Client: The target is a NadR/Ttd14 AAA domain-containing protein from Pseudomonadota, possibly a single domain of it: MPKPQRICLIGAECSGKSTLAQALAAHFGGLWVPEQLRVFCEQQGRTPRADEQAAIMRVQFDQEEQAAAQAMQTGCAYVFCDSAPLLTAVYSDHYFADRSLFDCAHALHARYALTLVLAPDLPWQPDGLQRDGEAVRAAVHTRLQQALQTMHVPQIEVAGLGDARLQAAIEAVETLTC

My starting design is this 77-residue minibinder: SEEKKKKIRKFLEKGLAEAKRRGDKRMINVFEMALHVNEVTGDPEVMKDIFKNASDDPFEKEYLEKFEELVKLLFGQ

Computed backbone of the complex, before any changes:
Amino acid sequence: MPKPQRICLIGAECSGKSTLAQALAAHFGGLWVPEQLRVFCEQQGRTPRADEQAAIMRVQFDQEEQAAAQAMQTGCAYVFCDSAPLLTAVYSDHYFADRSLFDCAHALHARYALTLVLAPDLPWQPDGLQRDGEAVRAAVHTRLQQALQTMHVPQIEVAGLGDARLQAAIEAVETLTC
Amino acid sequence: SEEKKKKIRKFLEKGLAEAKRRGDKRMINVFEMALHVNEVTGDPEVMKDIFKNASDDPFEKEYLEKFEELVKLLFGQ
């Protein structure tokens, strides 16, 4: 029985990961998995502490395994994962100077058949508030690129906006299957 | 099988105990994740990948070798 392929969508905040993951699932008739860090923040009304990062990583793993099992049962070829354990490890490093999660994150990343790295949007009219938010986004994106550069996993950068971004992502996924 | 999961669990618990004895937060996270993966999936390949990113630490290298031997014994070649 063929196993579904897991496609990771990873990128800095406000890169459109969730919207793109849902659109890809609709296009390919697949499943998608929400980012569990975002679920945590919505449920708790706060960002996680340093000692909560490993558990968030485990919940992300659990949700992705459940989706893969469901895809196998229903014959879906793809599971589109919004985020990955790697992003949790990057946030733990950035906010808490805690690098202890990277080995887990790197190993779990081997489960993805393809990683779509979403290019960050460029601001059109930056101001002090946007510049402060953009600086954090840029730092996270840089850390992600550095981590992925050391990995030997299939990955493709996806750029553009709206329909162009979706079309680029569709073509990247189709390259994996043909 | 549940018997294979139990044998793997015991082996991983020994590794976790050593990580805790060392106070090594990275190793603790590695073994705790491997235990979780074993309980959820029983899939030794994901667990092997967790240990392949281990450092040059002689304990971790020897542990990976022994883990691979255990997997071959339980699942065959």
């Amino acid at each position: 029985m063929p196993k579904p392929q897991r496609i990771c969508l990873i990128g800095a905040e406000c890169s459109g990961k969730s919207t793109l993951a849902q659109a890809l699932a609709a296009h390919f008739g697949g499943l998608w998995v929400p980012e569990q860090l975002r679920v945590f923040c919505e449920q708790q009304g706060r960002t996680p502490r340093a000692d909560e990062q490993a558990a968030i990583m485990r919940v992300q793993f659990d949700q992705e395994e459940q989706a893969a099992a469901q895809a196998m049962q229903t014959g879906c070829a793809y599971v589109f994962c919004d985020s990955a354990p790697l992003l949790t490890a990057v946030y733990s490093d950035h906010y808490f100077a805690d690098r202890s999660l990277f080995d887990c994150a790197h190993a779990l990343h081997a489960r993805y058949a393809l990683t779509l790295v979403l290019a960050p949007d460029l601001p059109w009219q930056p101001d002090g508030l946007q510049r402060d938010g953009e600086a954090v986004r840029a730092a996270v994106h840089t850390r992600l690129q550095q981590a992925l550069q050391t990995m030997h996993v299939p990955q493709i950068e996806v750029a553009g906006l709206g329909d162009a971004r979706l079309q680029a992502a569709i073509e990247a996924v189709e390259t994996l299957t043909c | 099988s549940e018997e294979k999961k139990k044998k793997i669990r015991k082996f991983l618990e020994k590794g976790l105990a050593e990580a805790k004895r060392r106070g090594d937060k990275r190793m603790i996270n590695v073994f705790e994740m491997a235990l979780h993966v074993n309980e959820v999936t029983g899939d030794p390949e994901v667990m092997k990948d967790i240990f392949k990113n281990a450092s040059d630490d002689p304990f971790e290298k020897e542990y990976l070798e022994k883990f691979e031997e255990l997997v071959k014994l339980l699942f065959g070649q």

What is the site like?

Consultant: It is mostly helical. The target offers a nonpolar patch of M57, F61, L101, C104, A107 and L108, bordered by R58, D62 and E65 at one end and D98, S100 and D103 at the other. The binder lays helix 2 across it, with helix 3 alongside. Every structure here is a prediction, and computation also decides whether an edit strengthens binding, weakens it or leaves it alone.

Client: The first step is D49L, in the binder's helix 3.

Consultant: It is computed to be neutral. Aspartate packs against the target's A107, and leucine does the same. Trading charge for a greasy side chain finds no new partner, so the starting design remains the current lead.

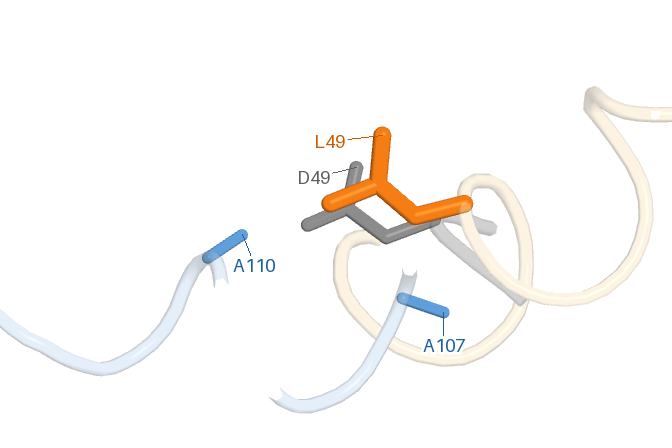
D49L near target A107 and A110, with the old side chain in gray, the new one in orange and target residues in blue. Here and below, any dashes link polar atoms that lie close in one sampled model; the text goes by what most predictions agree on, which may be fewer bonds.

Client: What about N29T in helix 2, with N53A in the loop after helix 3?

Consultant: Together they are computed to be unfavorable. The binder's N29 hydrogen-bonds to the target's S100, including its backbone, whereas threonine keeps only the packing on L101. Alanine at 53 still touches the target's D103, and nearby contacts shuffle. The shorter threonine probably cannot reach S100, though the pairing prevents blaming either edit alone.

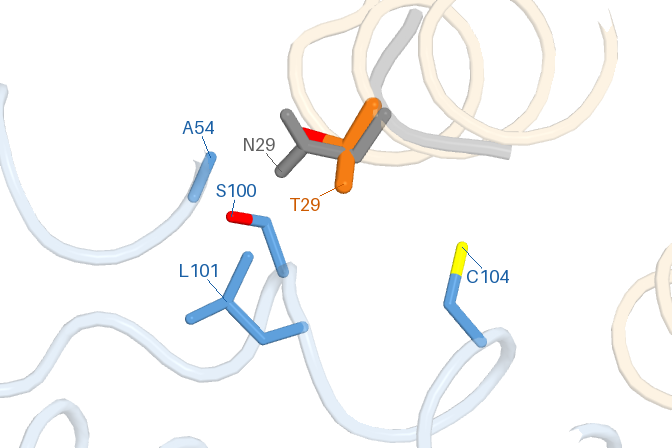
N29T with target A54, S100, L101 and C104.

Client: And H36F, in helix 2?

Consultant: That is computed to be strongly unfavorable. Histidine rests against the target's R58 and F61 while hydrogen-bonding to D62. With phenylalanine, no reliable binding arrangement emerges. It keeps a ring but has no polar atoms for D62, which may be the trouble.

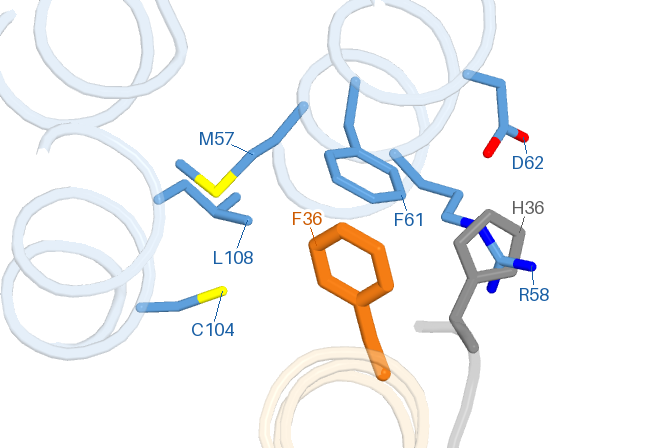
H36F with target M57, R58, F61, D62, C104 and L108.

Client: How does H36V compare with the current lead?

Consultant: It too is computed to be very unfavorable. Valine touches the target's R58, F61 and L108, but the bond to D62 is gone and the binder sits differently. Histidine may help set how the helix lies on the site.

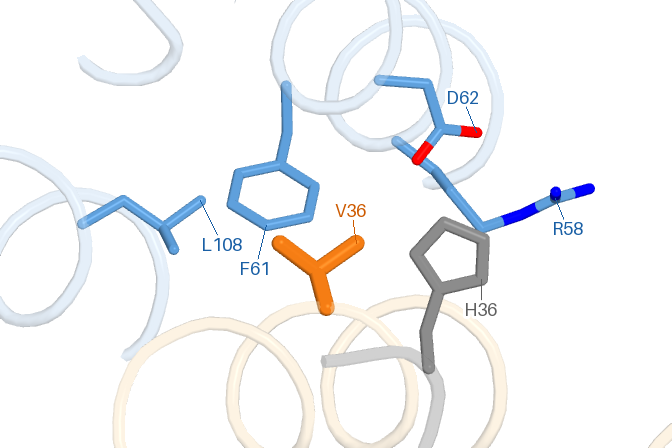
H36V with target R58, F61, D62 and L108.

Client: Next come V40K in helix 2 and V46L in helix 3.

Consultant: This pair is computed to be favorable. Valine 40 packs on the target's F61, while lysine instead lies against D62 and forms a salt bridge with it. Valine 46 only grazes the target's L108, and the longer leucine packs on both L108 and F61. Charge pairing at the edge and fuller nonpolar packing are both plausible gains, but their shares are unknown. Both edits enter the current lead.

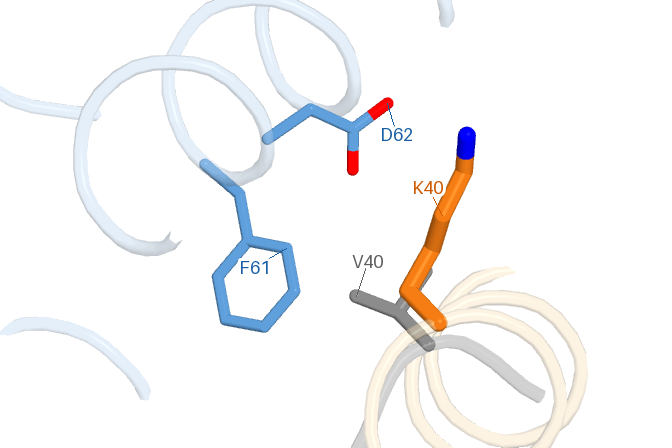
V40K with target F61 and D62.

Client: What does N53Q do in the loop?

Consultant: The edit is computed to make no real difference. Asparagine skims the target's D103 and A107, and the longer glutamine settles against them and H106. More contact at this margin apparently adds little, so N53 stays.

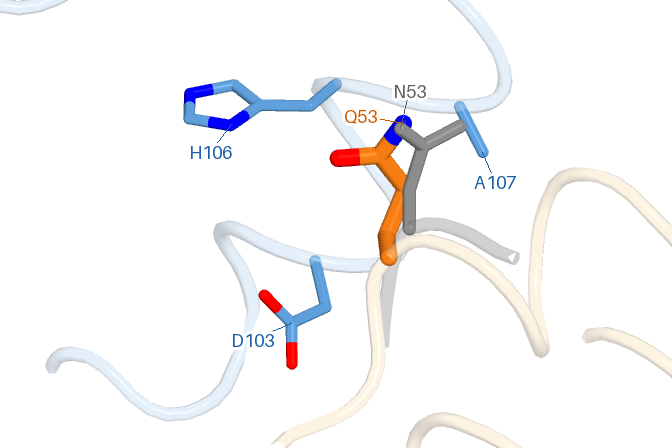
N53Q with target D103, H106 and A107.

Client: Suppose helix 2 takes H36Y and K40E together.

Consultant: The combination is computed to be highly unfavorable. Tyrosine still packs on the target's R58, F61 and D62, but lacks histidine's hydrogen bond. Glutamate replaces the salt bridge with a negative charge close to D62, and the binder's T41 loses touch with F61. Both edits plausibly spoil the pairing with D62, though their effects cannot be separated.

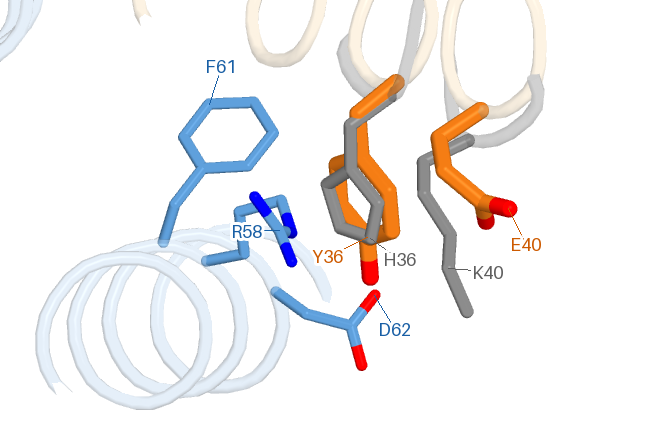
H36Y and K40E with target R58, F61 and D62.

Client: How about F51L, in helix 3?

Consultant: It is computed to be favorable, and it joins V40K and V46L in the current lead. Neither phenylalanine nor leucine has a lasting contact with the target, so the interface does not explain the gain. The smaller side chain might suit the binder's own packing, but that is conjecture.

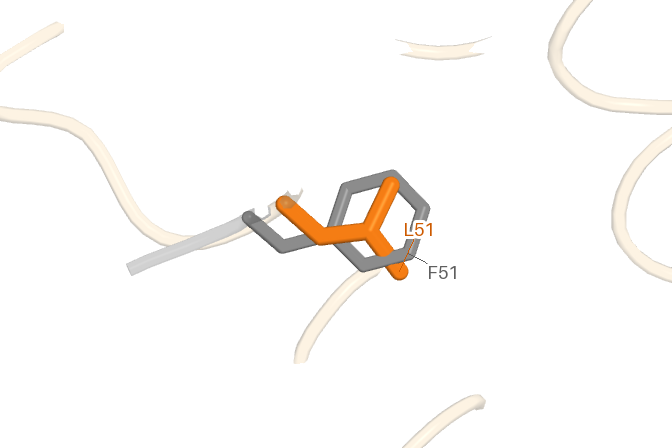
F51L, with no target residue close enough to be drawn.

Client: And its neighbor, I50L?

Consultant: This one is computed to be neutral. Isoleucine packs on the target's A107, and leucine reaches C104 as well. The two are equal in size and similarly nonpolar, and either seems to suit this spot. The current lead keeps I50.

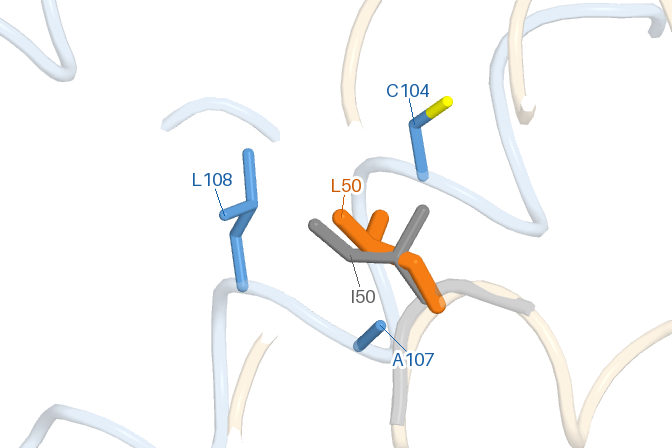
I50L with target C104, A107 and L108.

Client: Back at binder position 49, what of D49N?

Consultant: Computed binding is essentially unchanged. Aspartate only brushes the target's A107 in the current lead, and asparagine packs against it more fully. As with leucine, removing the charge seems to matter little, and D49 stays.

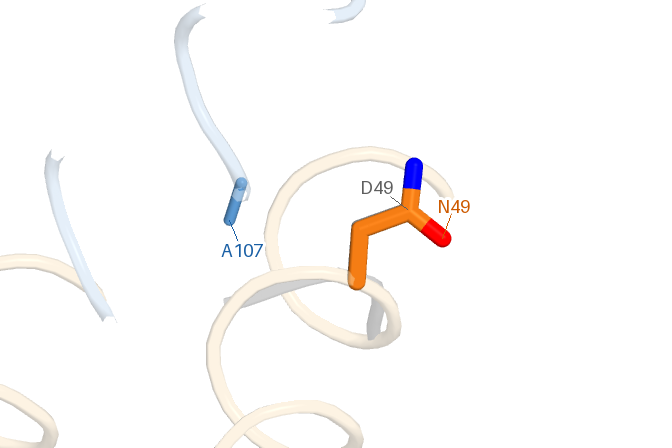
D49N with target A107.

Client: What if D49N and I50L are combined?

Consultant: They are computed to be neutral together too. Asparagine now hydrogen-bonds to the backbone of the target's A107, and leucine again adds C104. A new hydrogen bond need not pay, perhaps because it replaces one with water. Neither edit is kept.

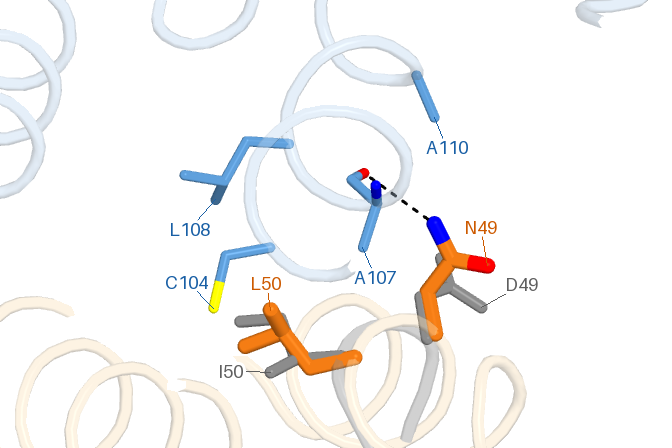
I50L and D49N with target C104, A107, L108 and A110.

Client: Over in helix 4, how does E60M fare?

Consultant: It is computed to be neither favorable nor unfavorable. Glutamate has no consistent target partner, and methionine finds none, so the current lead stands.

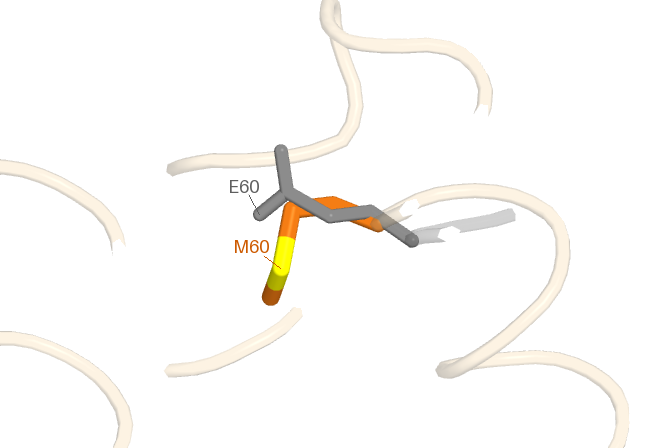
E60M, with no target residue near enough to show.

Client: Take R9K in helix 1, along with I50L.

Consultant: That pairing is computed to leave things about level. Lysine preserves the positive charge and, like arginine, holds no steady contact with the target. Leucine once more touches the target's C104 and A107. Neither edit is carried forward.

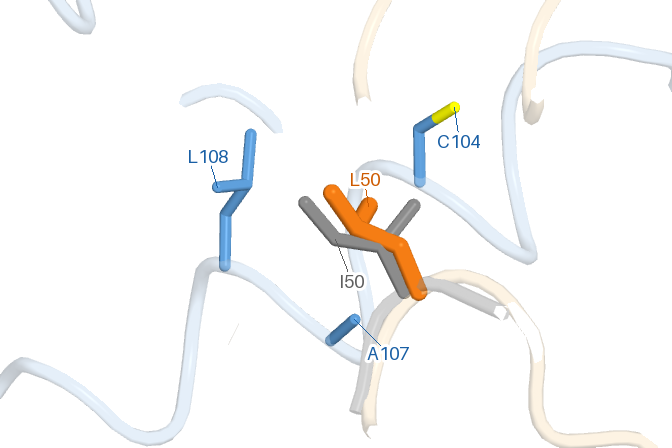
I50L with target C104, A107 and L108.

Client: What happens with K48I, in helix 3?

Consultant: The effect is computed to be neutral. Neither lysine nor isoleucine engages the target, so the added nonpolar surface has nothing there to cover. K48 remains.

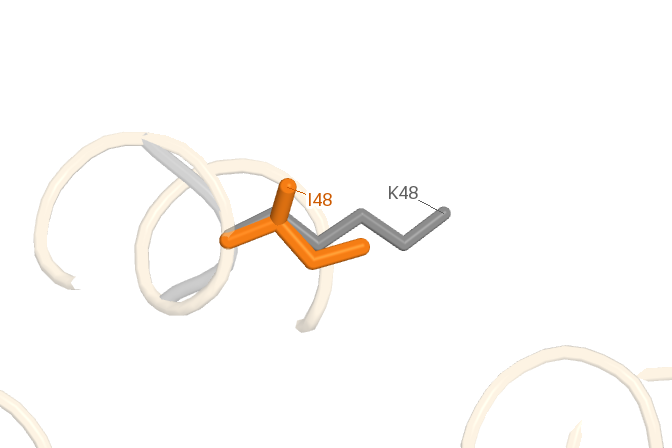
K48I, with no target residue within drawing range.

Client: And M33R, in the middle of helix 2?

Consultant: It is computed to be severely unfavorable. Methionine nestles among the target's M57, R58, C104 and L108, whereas the arginine variant has no dependable modelled placement. The likely cost is pushing a bulky charged group into a largely nonpolar hollow, next to the positive R58.

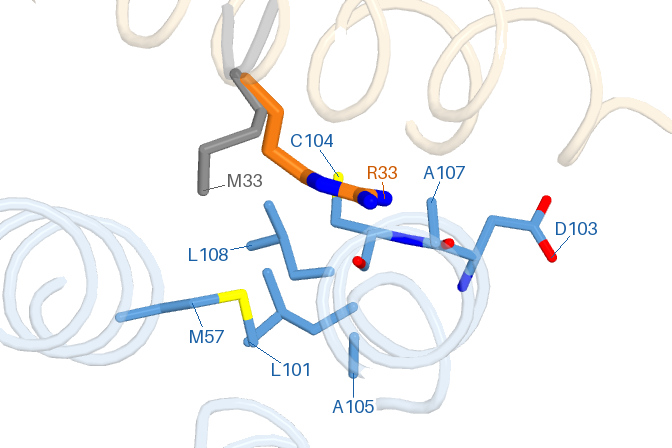
M33R laid onto the earlier design's pose, with target M57, L101, D103, C104, A105, A107 and L108.

Client: What about R26H, near the start of that helix?

Consultant: The edit is computed to be unfavorable. Arginine packs on the target's S100 and D103 and forms a salt bridge with D103. Histidine hydrogen-bonds to D103 and packs on it, but gives up the bridge and S100. Being shorter and mostly uncharged, it is probably a poorer partner for that acid.

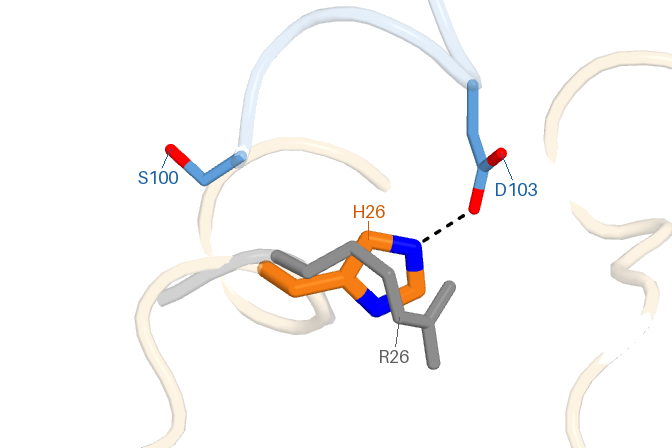
R26H with target S100 and D103.

Client: And H36I, in the same helix?

Consultant: It is computed to be unfavorable. Isoleucine keeps the packing on the target's R58 and F61 but loses D62. Elsewhere, the binder's N29 drops its bond to the S100 backbone and T41 moves from F61 to E65, while E32 gains packing on R58 and K40 on F61. Those gains apparently fail to compensate, and H36 stays.

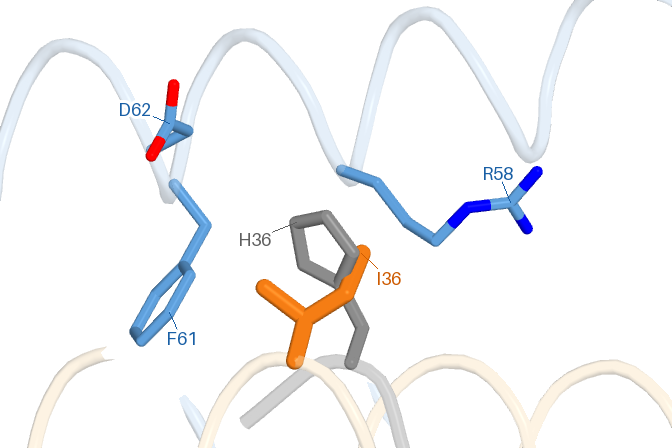
H36I with target R58, F61 and D62.

Client: Which design is best overall?

Consultant: The one carrying V40K, V46L and F51L. It is computed to be far more favorable than the start, with a confidently predicted interface: SEEKKKKIRKFLEKGLAEAKRRGDKRMINVFEMALHVNEKTGDPELMKDILKNASDDPFEKEYLEKFEELVKLLFGQ

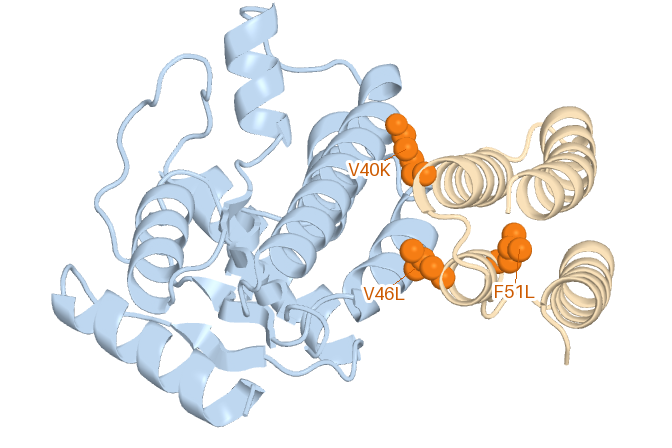
The final complex, with the target in pale blue, the binder in pale orange and side chains that differ from the start as orange spheres.

Client: So what does this target want from a binder?

Consultant: The predictions favor a nonpolar center flanked by matched polar groups, mostly on helix 2. In the center, the binder's M33 fits among the target's M57, R58, C104 and L108. Binder V37, T41 and L46 cover F61, with L46 also reaching L108, and isoleucine or leucine at 50 serves for A107.

At one end, they favor binder H36 hydrogen-bonding to the target's D62, a bond none of the replacements is seen to make. Beside it, K40 pairs with the same acid, though its benefit appears only together with L46. At the other end, they favor the long, positive R26 against D103 and probably N29 bonding to S100. The binder's K25 and E32 form salt bridges with D98 and R58, but no edit tests them. Leucine is preferred to phenylalanine at binder position 51, for reasons the contacts leave open.

The predictions argue against arginine at 33, swapping histidine 36 for a nonpolar residue, and probably an acid facing D62. Extra contacts from binder positions 49, 50 and 53 bring no clear computed gain.